Mutating a minibinder against a Nonlabens protein

The target is a T9SS type A sorting domain-containing protein from Nonlabens, possibly just one domain of it. The site is an exposed strand together with a neighboring strand and the adjoining loops.

Target sequence: MTTASTGEATDSSIRLYPNPAHKFIKITANNPIKSVSITEMHGRMISQTQFTGISNEQRVELAQLVSGIYFVTVKSDVGEKVEKLIVH

Starting binder, 94 residues: DVLVFERRGGVEVVAVYDRKPKSRKKLKFPVEELDFSPKDKRRALRSMREIVKNKKVVGYVIKQKGNRLIFEYFVKNKDGSLDYQIHTFILSPR

This is the structural model for those sequences.
Amino acid sequence: MTTASTGEATDSSIRLYPNPAHKFIKITANNPIKSVSITEMHGRMISQTQFTGISNEQRVELAQLVSGIYFVTVKSDVGEKVEKLIVH
Amino acid sequence: DVLVFERRGGVEVVAVYDRKPKSRKKLKFPVEELDFSPKDKRRALRSMREIVKNKKVVGYVIKQKGNRLIFEYFVKNKDGSLDYQIHTFILSPR
């Protein structure tokens, strides 16, 4: 059975595309997006974007990233979701 | 047009545009003055330029706190309101 994140709800409405990605990703949700964190496979966070608005759609640039596999944690007003991201 | 504010508590404020710059060129990113490797600066600069290219950025501040390069910026929404956004690059130590 799927494990819930550490005491926080999962926001299953969060979608992240494209995946694989080249230069950017778009993130959509049914709730305002609060932050997006990008982490290397080894657990090191390499960037975080914080938003103060009420937008349910955000664009995050990836131009600083080399090709590889990353984990993206998206937090909204109601929960969070972790996605595996492939960057070309 | 570029506006520069004075240092606040040891953090330098480099440039702020009031609404929509009448710039003949890209927004100025004086990252060369920051204490990071040239490679990390180039990567961060690419991302900041893409943010400005793809969002209606009307002003920004660039800060350094340790191994963090902090890009704070204001985005003008279609309804005229301003959103404050913070993009933090966690860079390798020198």

The binder's third strand, from Y84 to I90, pairs backbone to backbone with target I46, Q48, Q50 and T52. Its first helix and the following loop, from R43 to K55, lie against target R59, E61, A63 and Q64.

All structures and binding changes here are predictions; none is a measurement. Each mutant is built on, and compared with, the working design, meaning the best so far. Mutations are always in the binder.

Problem. What does D83E, in the third strand, do?

Solution. Computed binding goes up. D83 only grazes target T52 and G53, whereas E83 packs against G53 and hydrogen bonds to target Q58. Glutamate has the same charge with an extra methylene, so the gain probably comes from reach. D83E joins the working design.

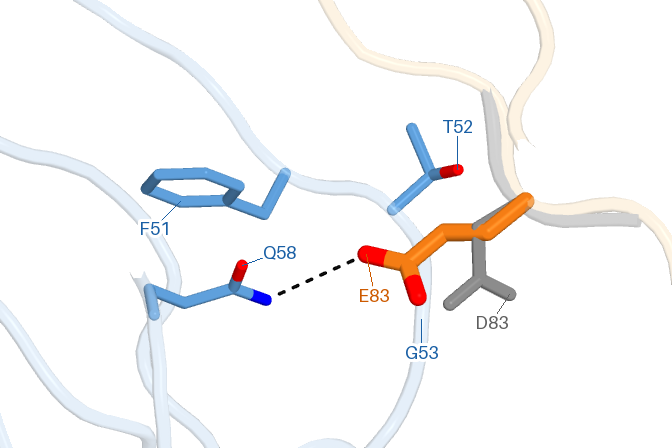
D83E beside target F51, T52, G53 and Q58, with the old side chain gray, the new one orange and target residues blue. Dashes in these pictures mark polar contacts in a single prediction; some don't hold up in repeat predictions, and the text doesn't count them.

Problem. How does the binder fare with E50D in the helix and I90T in the third strand?

Solution. Computed binding goes down sharply, and no reliable complex is predicted. E50 rests against target E61 despite their like charges, and aspartate shortens it without removing the charge. I90 packs against target M45, I46 and S47, where threonine offers less nonpolar surface. Either mutation could be responsible.

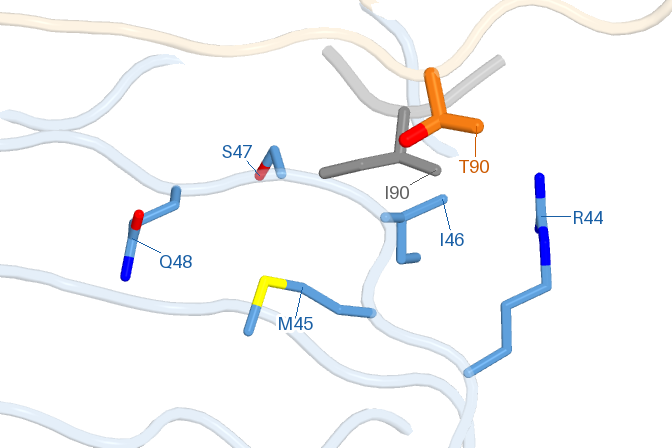
I90T, overlaid on the working design's pose, with target R44 through Q48.

Problem. What follows from I51R in the helix with E83D and T88E in the third strand?

Solution. Computed binding goes down a long way, leaving the binder's placement uncertain. E83D reverses the earlier gain. I51R puts a long, charged chain where isoleucine packs against target E61. T88E removes a branched, strand-favoring residue whose backbone pairs with target Q48. Their effects cannot be separated.

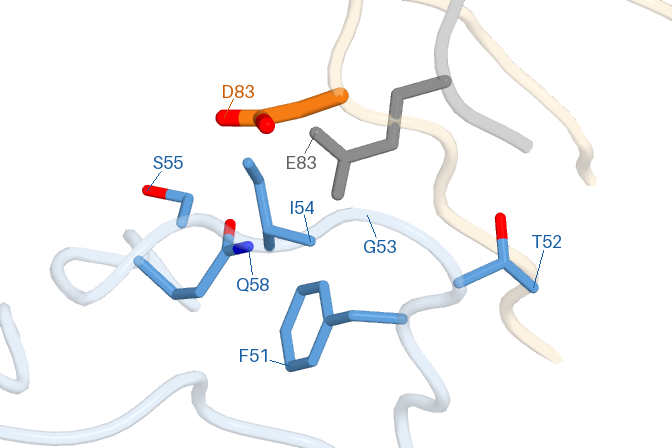
E83D, overlaid on the working design's pose, near target T52, G53 and Q58.

Problem. What happens with E83Q, Y84F and, in the loop after the third strand, L91I?

Solution. These conservative swaps send computed binding far down, with no dependable pose. They remove the charge from E83, near target G53 and Q58, and the hydroxyl from Y84, which lies against target T52. L91 only brushes target R44. Since Y84 makes its hydrogen bonds through its backbone, the contacts do not readily explain so large a loss.

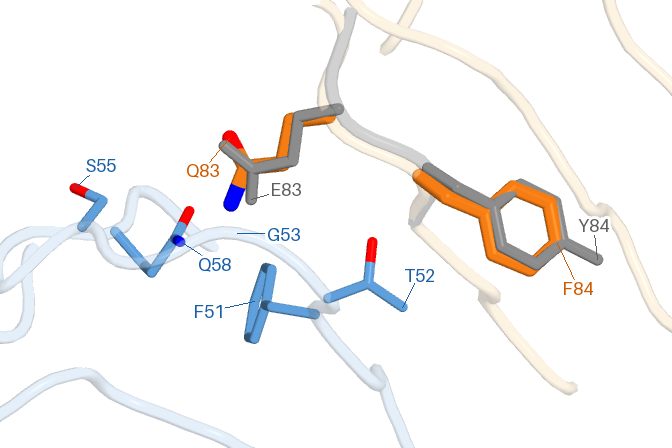
Y84F and E83Q with target F51, T52, G53 and Q58.

Problem. What is the effect of S47R in the helix plus Y84H and Q85S in the third strand?

Solution. Computed binding goes down steeply, and the complex is no longer confidently modelled. The binder's small S47 hydrogen bonds to target Q64, and arginine may be too bulky there. The other mutations shrink side chains that pack against target T52 and F51, possibly adding to the loss.

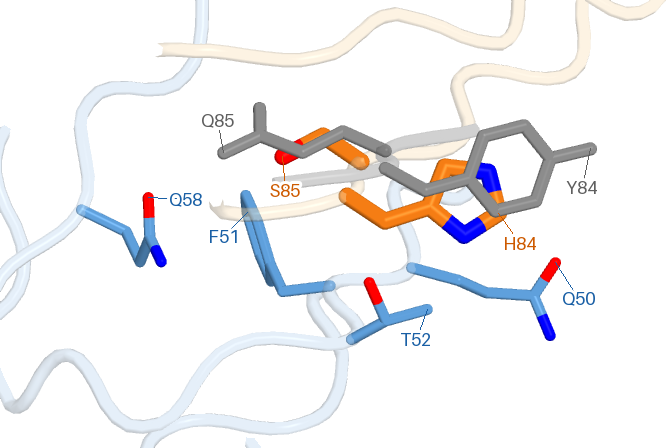
Y84H and Q85S, overlaid on the working design's pose, with target Q50, F51, T52 and Q58.

Problem. Take K56D, in the loop after the helix, with I86T and I90V in the third strand. What results?

Solution. Computed binding goes down heavily, without a trustworthy pose. K56 has no lasting target contact, and I86 pairs with target Q50 through its backbone. Valine trims a carbon from I90, which could loosen packing against target M45 and I46, but that mutation is not tested alone.

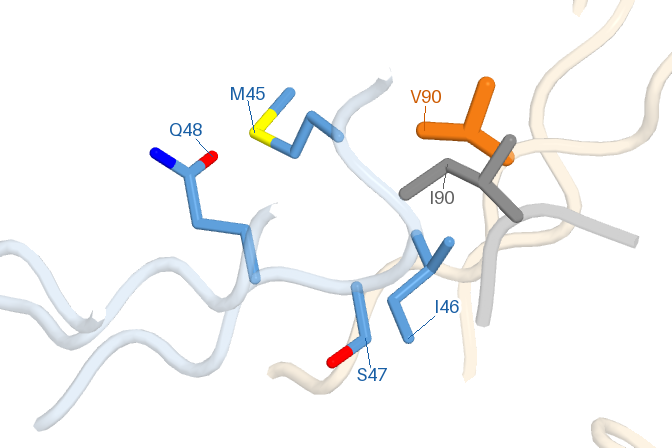
I90V with target M45, I46, S47 and Q48.

Problem. How do H87F and I90R, both in the third strand, affect the design?

Solution. Down goes computed binding, by a wide margin and with no clear docking position. Phenylalanine cannot make the side-chain hydrogen bond that histidine offers target T49. Arginine at 90 brings charge to the nonpolar contact with target M45 and I46. Both are plausible costs.

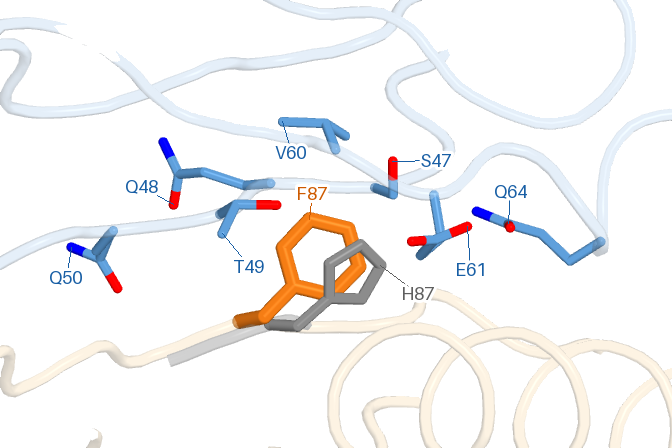
H87F, overlaid on the working design's pose, near target S47, T49 and Q64.

Problem. What does I86T do by itself?

Solution. Computed binding goes down greatly, and the predicted pose becomes unreliable. The backbone of I86 pairs with target Q50, which threonine should also manage, so the contacts leave this unexplained. In this background, I86T alone is enough for a large loss, so the earlier mutant containing it says little about K56D or I90V.

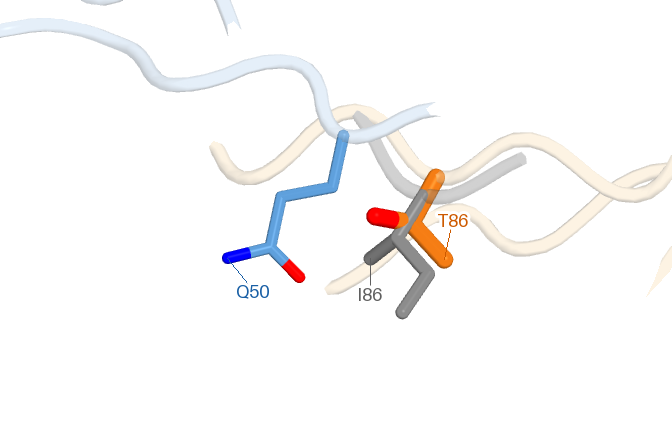
I86T beside target Q50.

Problem. What comes of Q85K, F89E and I90M along the third strand?

Solution. Computed binding goes far down, and no convincing complex emerges. All three positions pack against the target: Q85 on F51, F89 on Q64, and I90 around M45. Trading an aromatic ring for a carboxylate is the most drastic step chemically, though the added lysine charge or the flexible methionine may matter too.

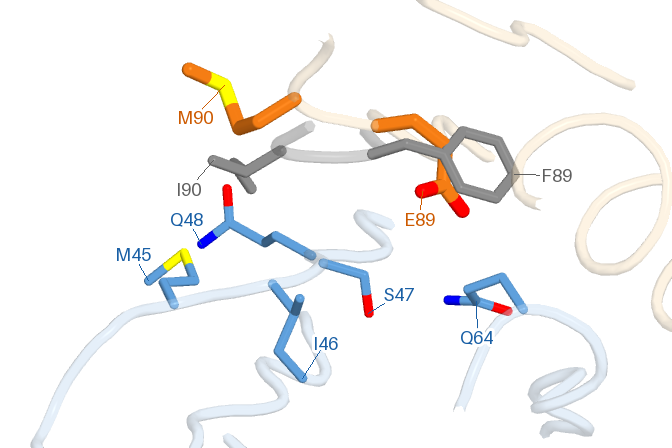
I90M and F89E, overlaid on the working design's pose, with target M45 through Q48 and Q64.

Problem. What does N54D, at the end of the helix, do?

Solution. Computed binding goes down sharply. N54 packs against target R59 and hydrogen bonds to target E61. D54 keeps the packing and gains a salt bridge to R59, but places a negative charge beside E61 in place of the hydrogen bond. Binder I51 loses its packing on E61, and K55 its bond to the R59 backbone. Binder E83 also switches its hydrogen bond from target Q58 to the G53 backbone. Repulsion from E61 and the lost bonds seem to outweigh the salt bridge.

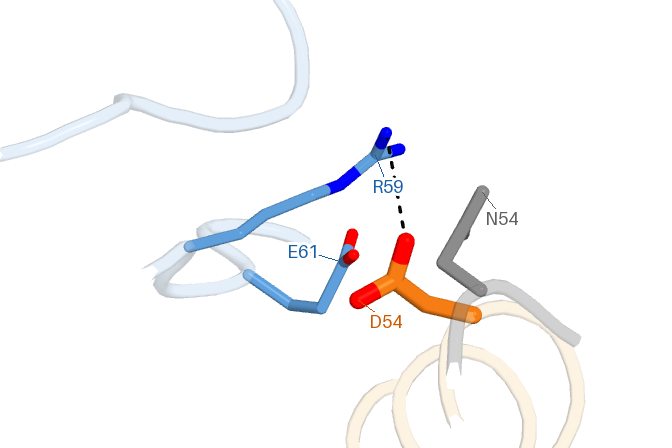
N54D with target R59 and E61.

Problem. How does the binder respond to S47T in the helix and I62L in the first strand?

Solution. Computed binding is essentially unchanged. Threonine keeps the hydroxyl of serine, along with its hydrogen bonding and packing at target Q64. Binder position 62 has no persistent target contact before or after. Neither mutation is kept.

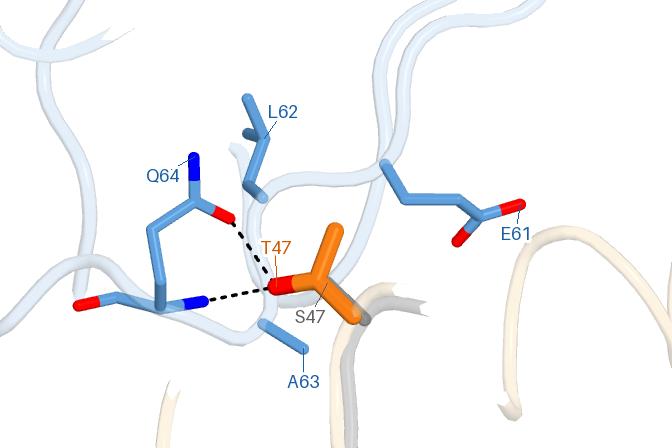
S47T with target E61, L62, A63 and Q64.

Problem. What about N54F in the helix?

Solution. Computed binding goes down. The ring still packs against target R59, but the hydrogen bond to target E61 disappears, as does the one from binder E83 to target Q58. Neither phenylalanine nor a charged aspartate can donate a side-chain hydrogen bond, suggesting that the amide of N54 matters as a donor to E61.

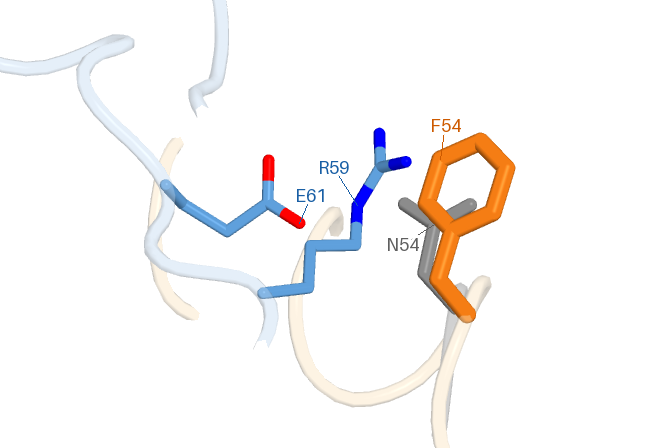
N54F with target R59 and E61.

Problem. What happens when S47N in the helix accompanies Y84K and I86T in the third strand?

Solution. Computed binding goes up. Where serine contacts only target Q64, N47 packs against E61, A63 and Q64 and hydrogen bonds to the backbone of the last two. K84 gives up tyrosine's packing on target T52 but keeps the backbone bonds, and T86 still pairs with target Q50. Binder E83 trades its bond to target Q58 for one to the G53 backbone.

The wider reach of N47 is a plausible source of the gain, although no mutant isolates it. I86T, so costly alone, is tolerated in this company. All three mutations enter the working design.

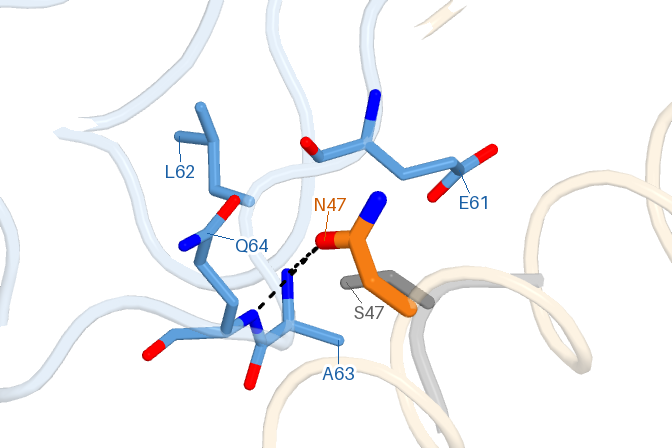
S47N with target E61, L62, A63 and Q64.

Problem. What do R46S and I51R in the helix do together with I90L?

Solution. Computed binding goes down a great deal, and the pose is left in doubt. Binder R46 now both packs against target A63 and hydrogen bonds to its backbone, probably beyond serine's reach. Arginine again replaces I51 against target E61, and leucine shifts the branch point of the side chain facing target M45 and I46. Any of these could contribute.

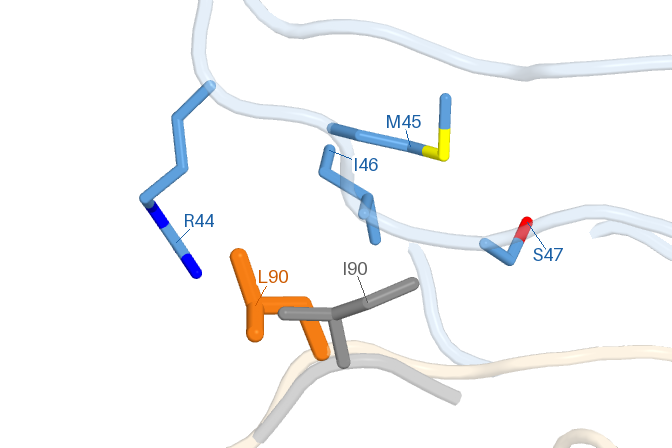
I90L, overlaid on the working design's pose, with target R44, M45, I46 and S47.

Problem. How do the helix mutations R46S, E50R and I51M turn out?

Solution. Computed binding goes down. S46 hardly reaches target A63, losing arginine's hydrogen bond and packing. R50 replaces repulsion from target E61 with a salt bridge and packs against target K23, but now sits near the positive charges of both K23 and R59. M51 still packs against E61. The lost hold on A63 and the new repulsion may together outweigh the salt bridge.

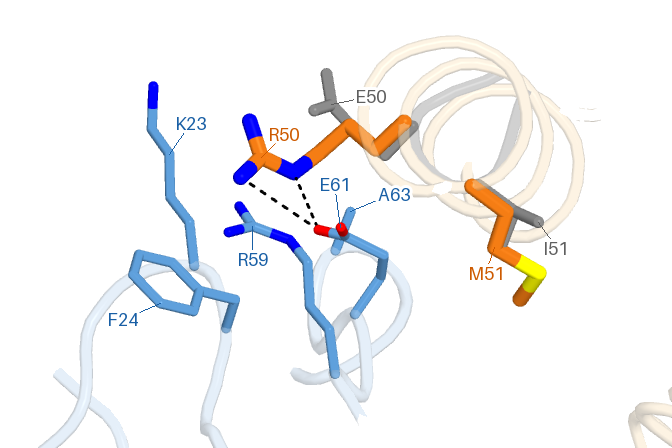
E50R and I51M with target K23, R59, E61 and A63.

Problem. What is the result of I51F in the helix, K55R just after it and Y73R in the second strand?

Solution. Computed binding goes down markedly, with no well-defined complex. Phenylalanine may crowd the place where I51 meets target E61. Arginine changes the shape of the group that K55 presents to the target R59 backbone. Y73 only skims target T49, so any harm there might act through the binder's own fold.

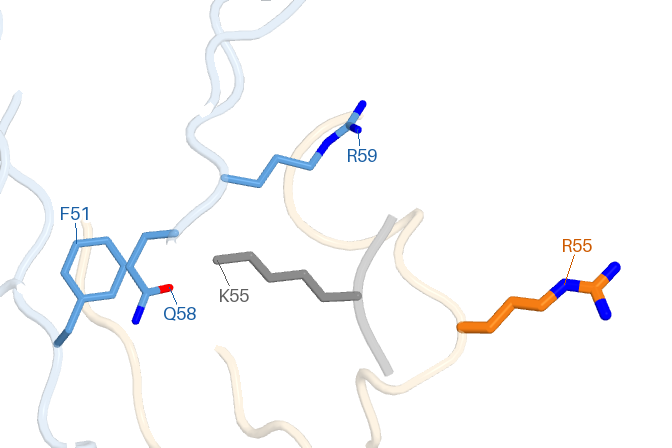
K55R, overlaid on the working design's pose, with target F51, Q58 and R59.

Problem. What do R43M and N47E in the helix, combined with I90T, produce?

Solution. Computed binding goes down severely, and the binder finds no credible position. R43 packs against target Q64, and methionine removes its charge. Glutamate at 47 lacks asparagine's hydrogen-bond donor and brings negative charge toward target E61. Threonine again reduces the nonpolar surface facing target M45 and I46. The loss cannot be assigned to one of them.

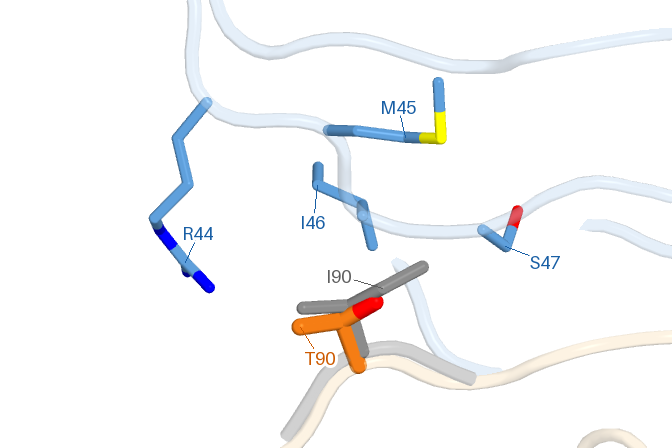
I90T, overlaid on the working design's pose, with target R44, M45, I46 and S47.

Problem. What do the loop mutations V16P and S92R do?

Solution. Computed binding goes up. Binder position 16 makes no sustained target contact as either residue. S92 just brushes target R44, and R92 puts a like charge near it, so the contacts do not explain the gain. Proline might stiffen its loop, but neither mutation is tested separately. Both are kept.

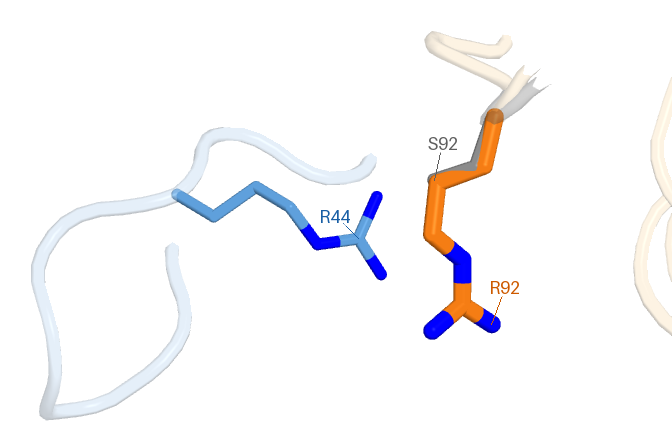
S92R beside target R44.

This mutant is the best design overall. It carries V16P, S47N, D83E, Y84K, I86T and S92R, with a confidently modelled interface and computed binding far above that of the starting binder.

Final sequence: DVLVFERRGGVEVVAPYDRKPKSRKKLKFPVEELDFSPKDKRRALRNMREIVKNKKVVGYVIKQKGNRLIFEYFVKNKDGSLEKQTHTFILRPR

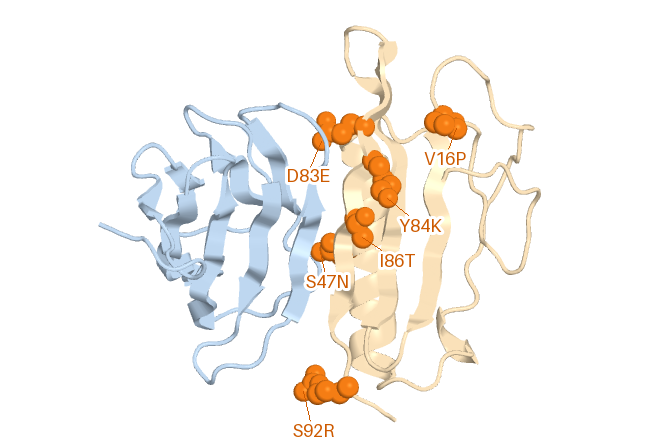
The final complex, with the target pale blue, the binder pale orange and side chains that differ from the start as orange spheres.

The predictions favor a binder strand whose positions 84, 86, 88 and 90 pair with target T52, Q50, Q48 and I46. They favor glutamate over aspartate at 83, reaching target G53. The best design retains Q85 against target F51, H87 bonded to T49, F89 against Q64 and I90 against M45 and I46. Every mutant that replaces I90 fares far worse, though each has other mutations too. Threonine at 86 is favored only alongside N47 and K84.

On the helix side, the predictions favor a neutral hydrogen-bond donor at 54, facing target E61, and a compact polar residue at 47, with asparagine reaching the backbone of target A63 and Q64. R43 and R46 supply long side chains against that same loop, I51 provides aliphatic packing on E61, and K55 bonds to the target R59 backbone. Avoid aspartate or phenylalanine at 54, and be wary of arginine or a ring at 51. Near target K23, R59 and E61, opposite charges lie close together, and both mutants that gain a salt bridge there also gain a repulsion and lose computed binding.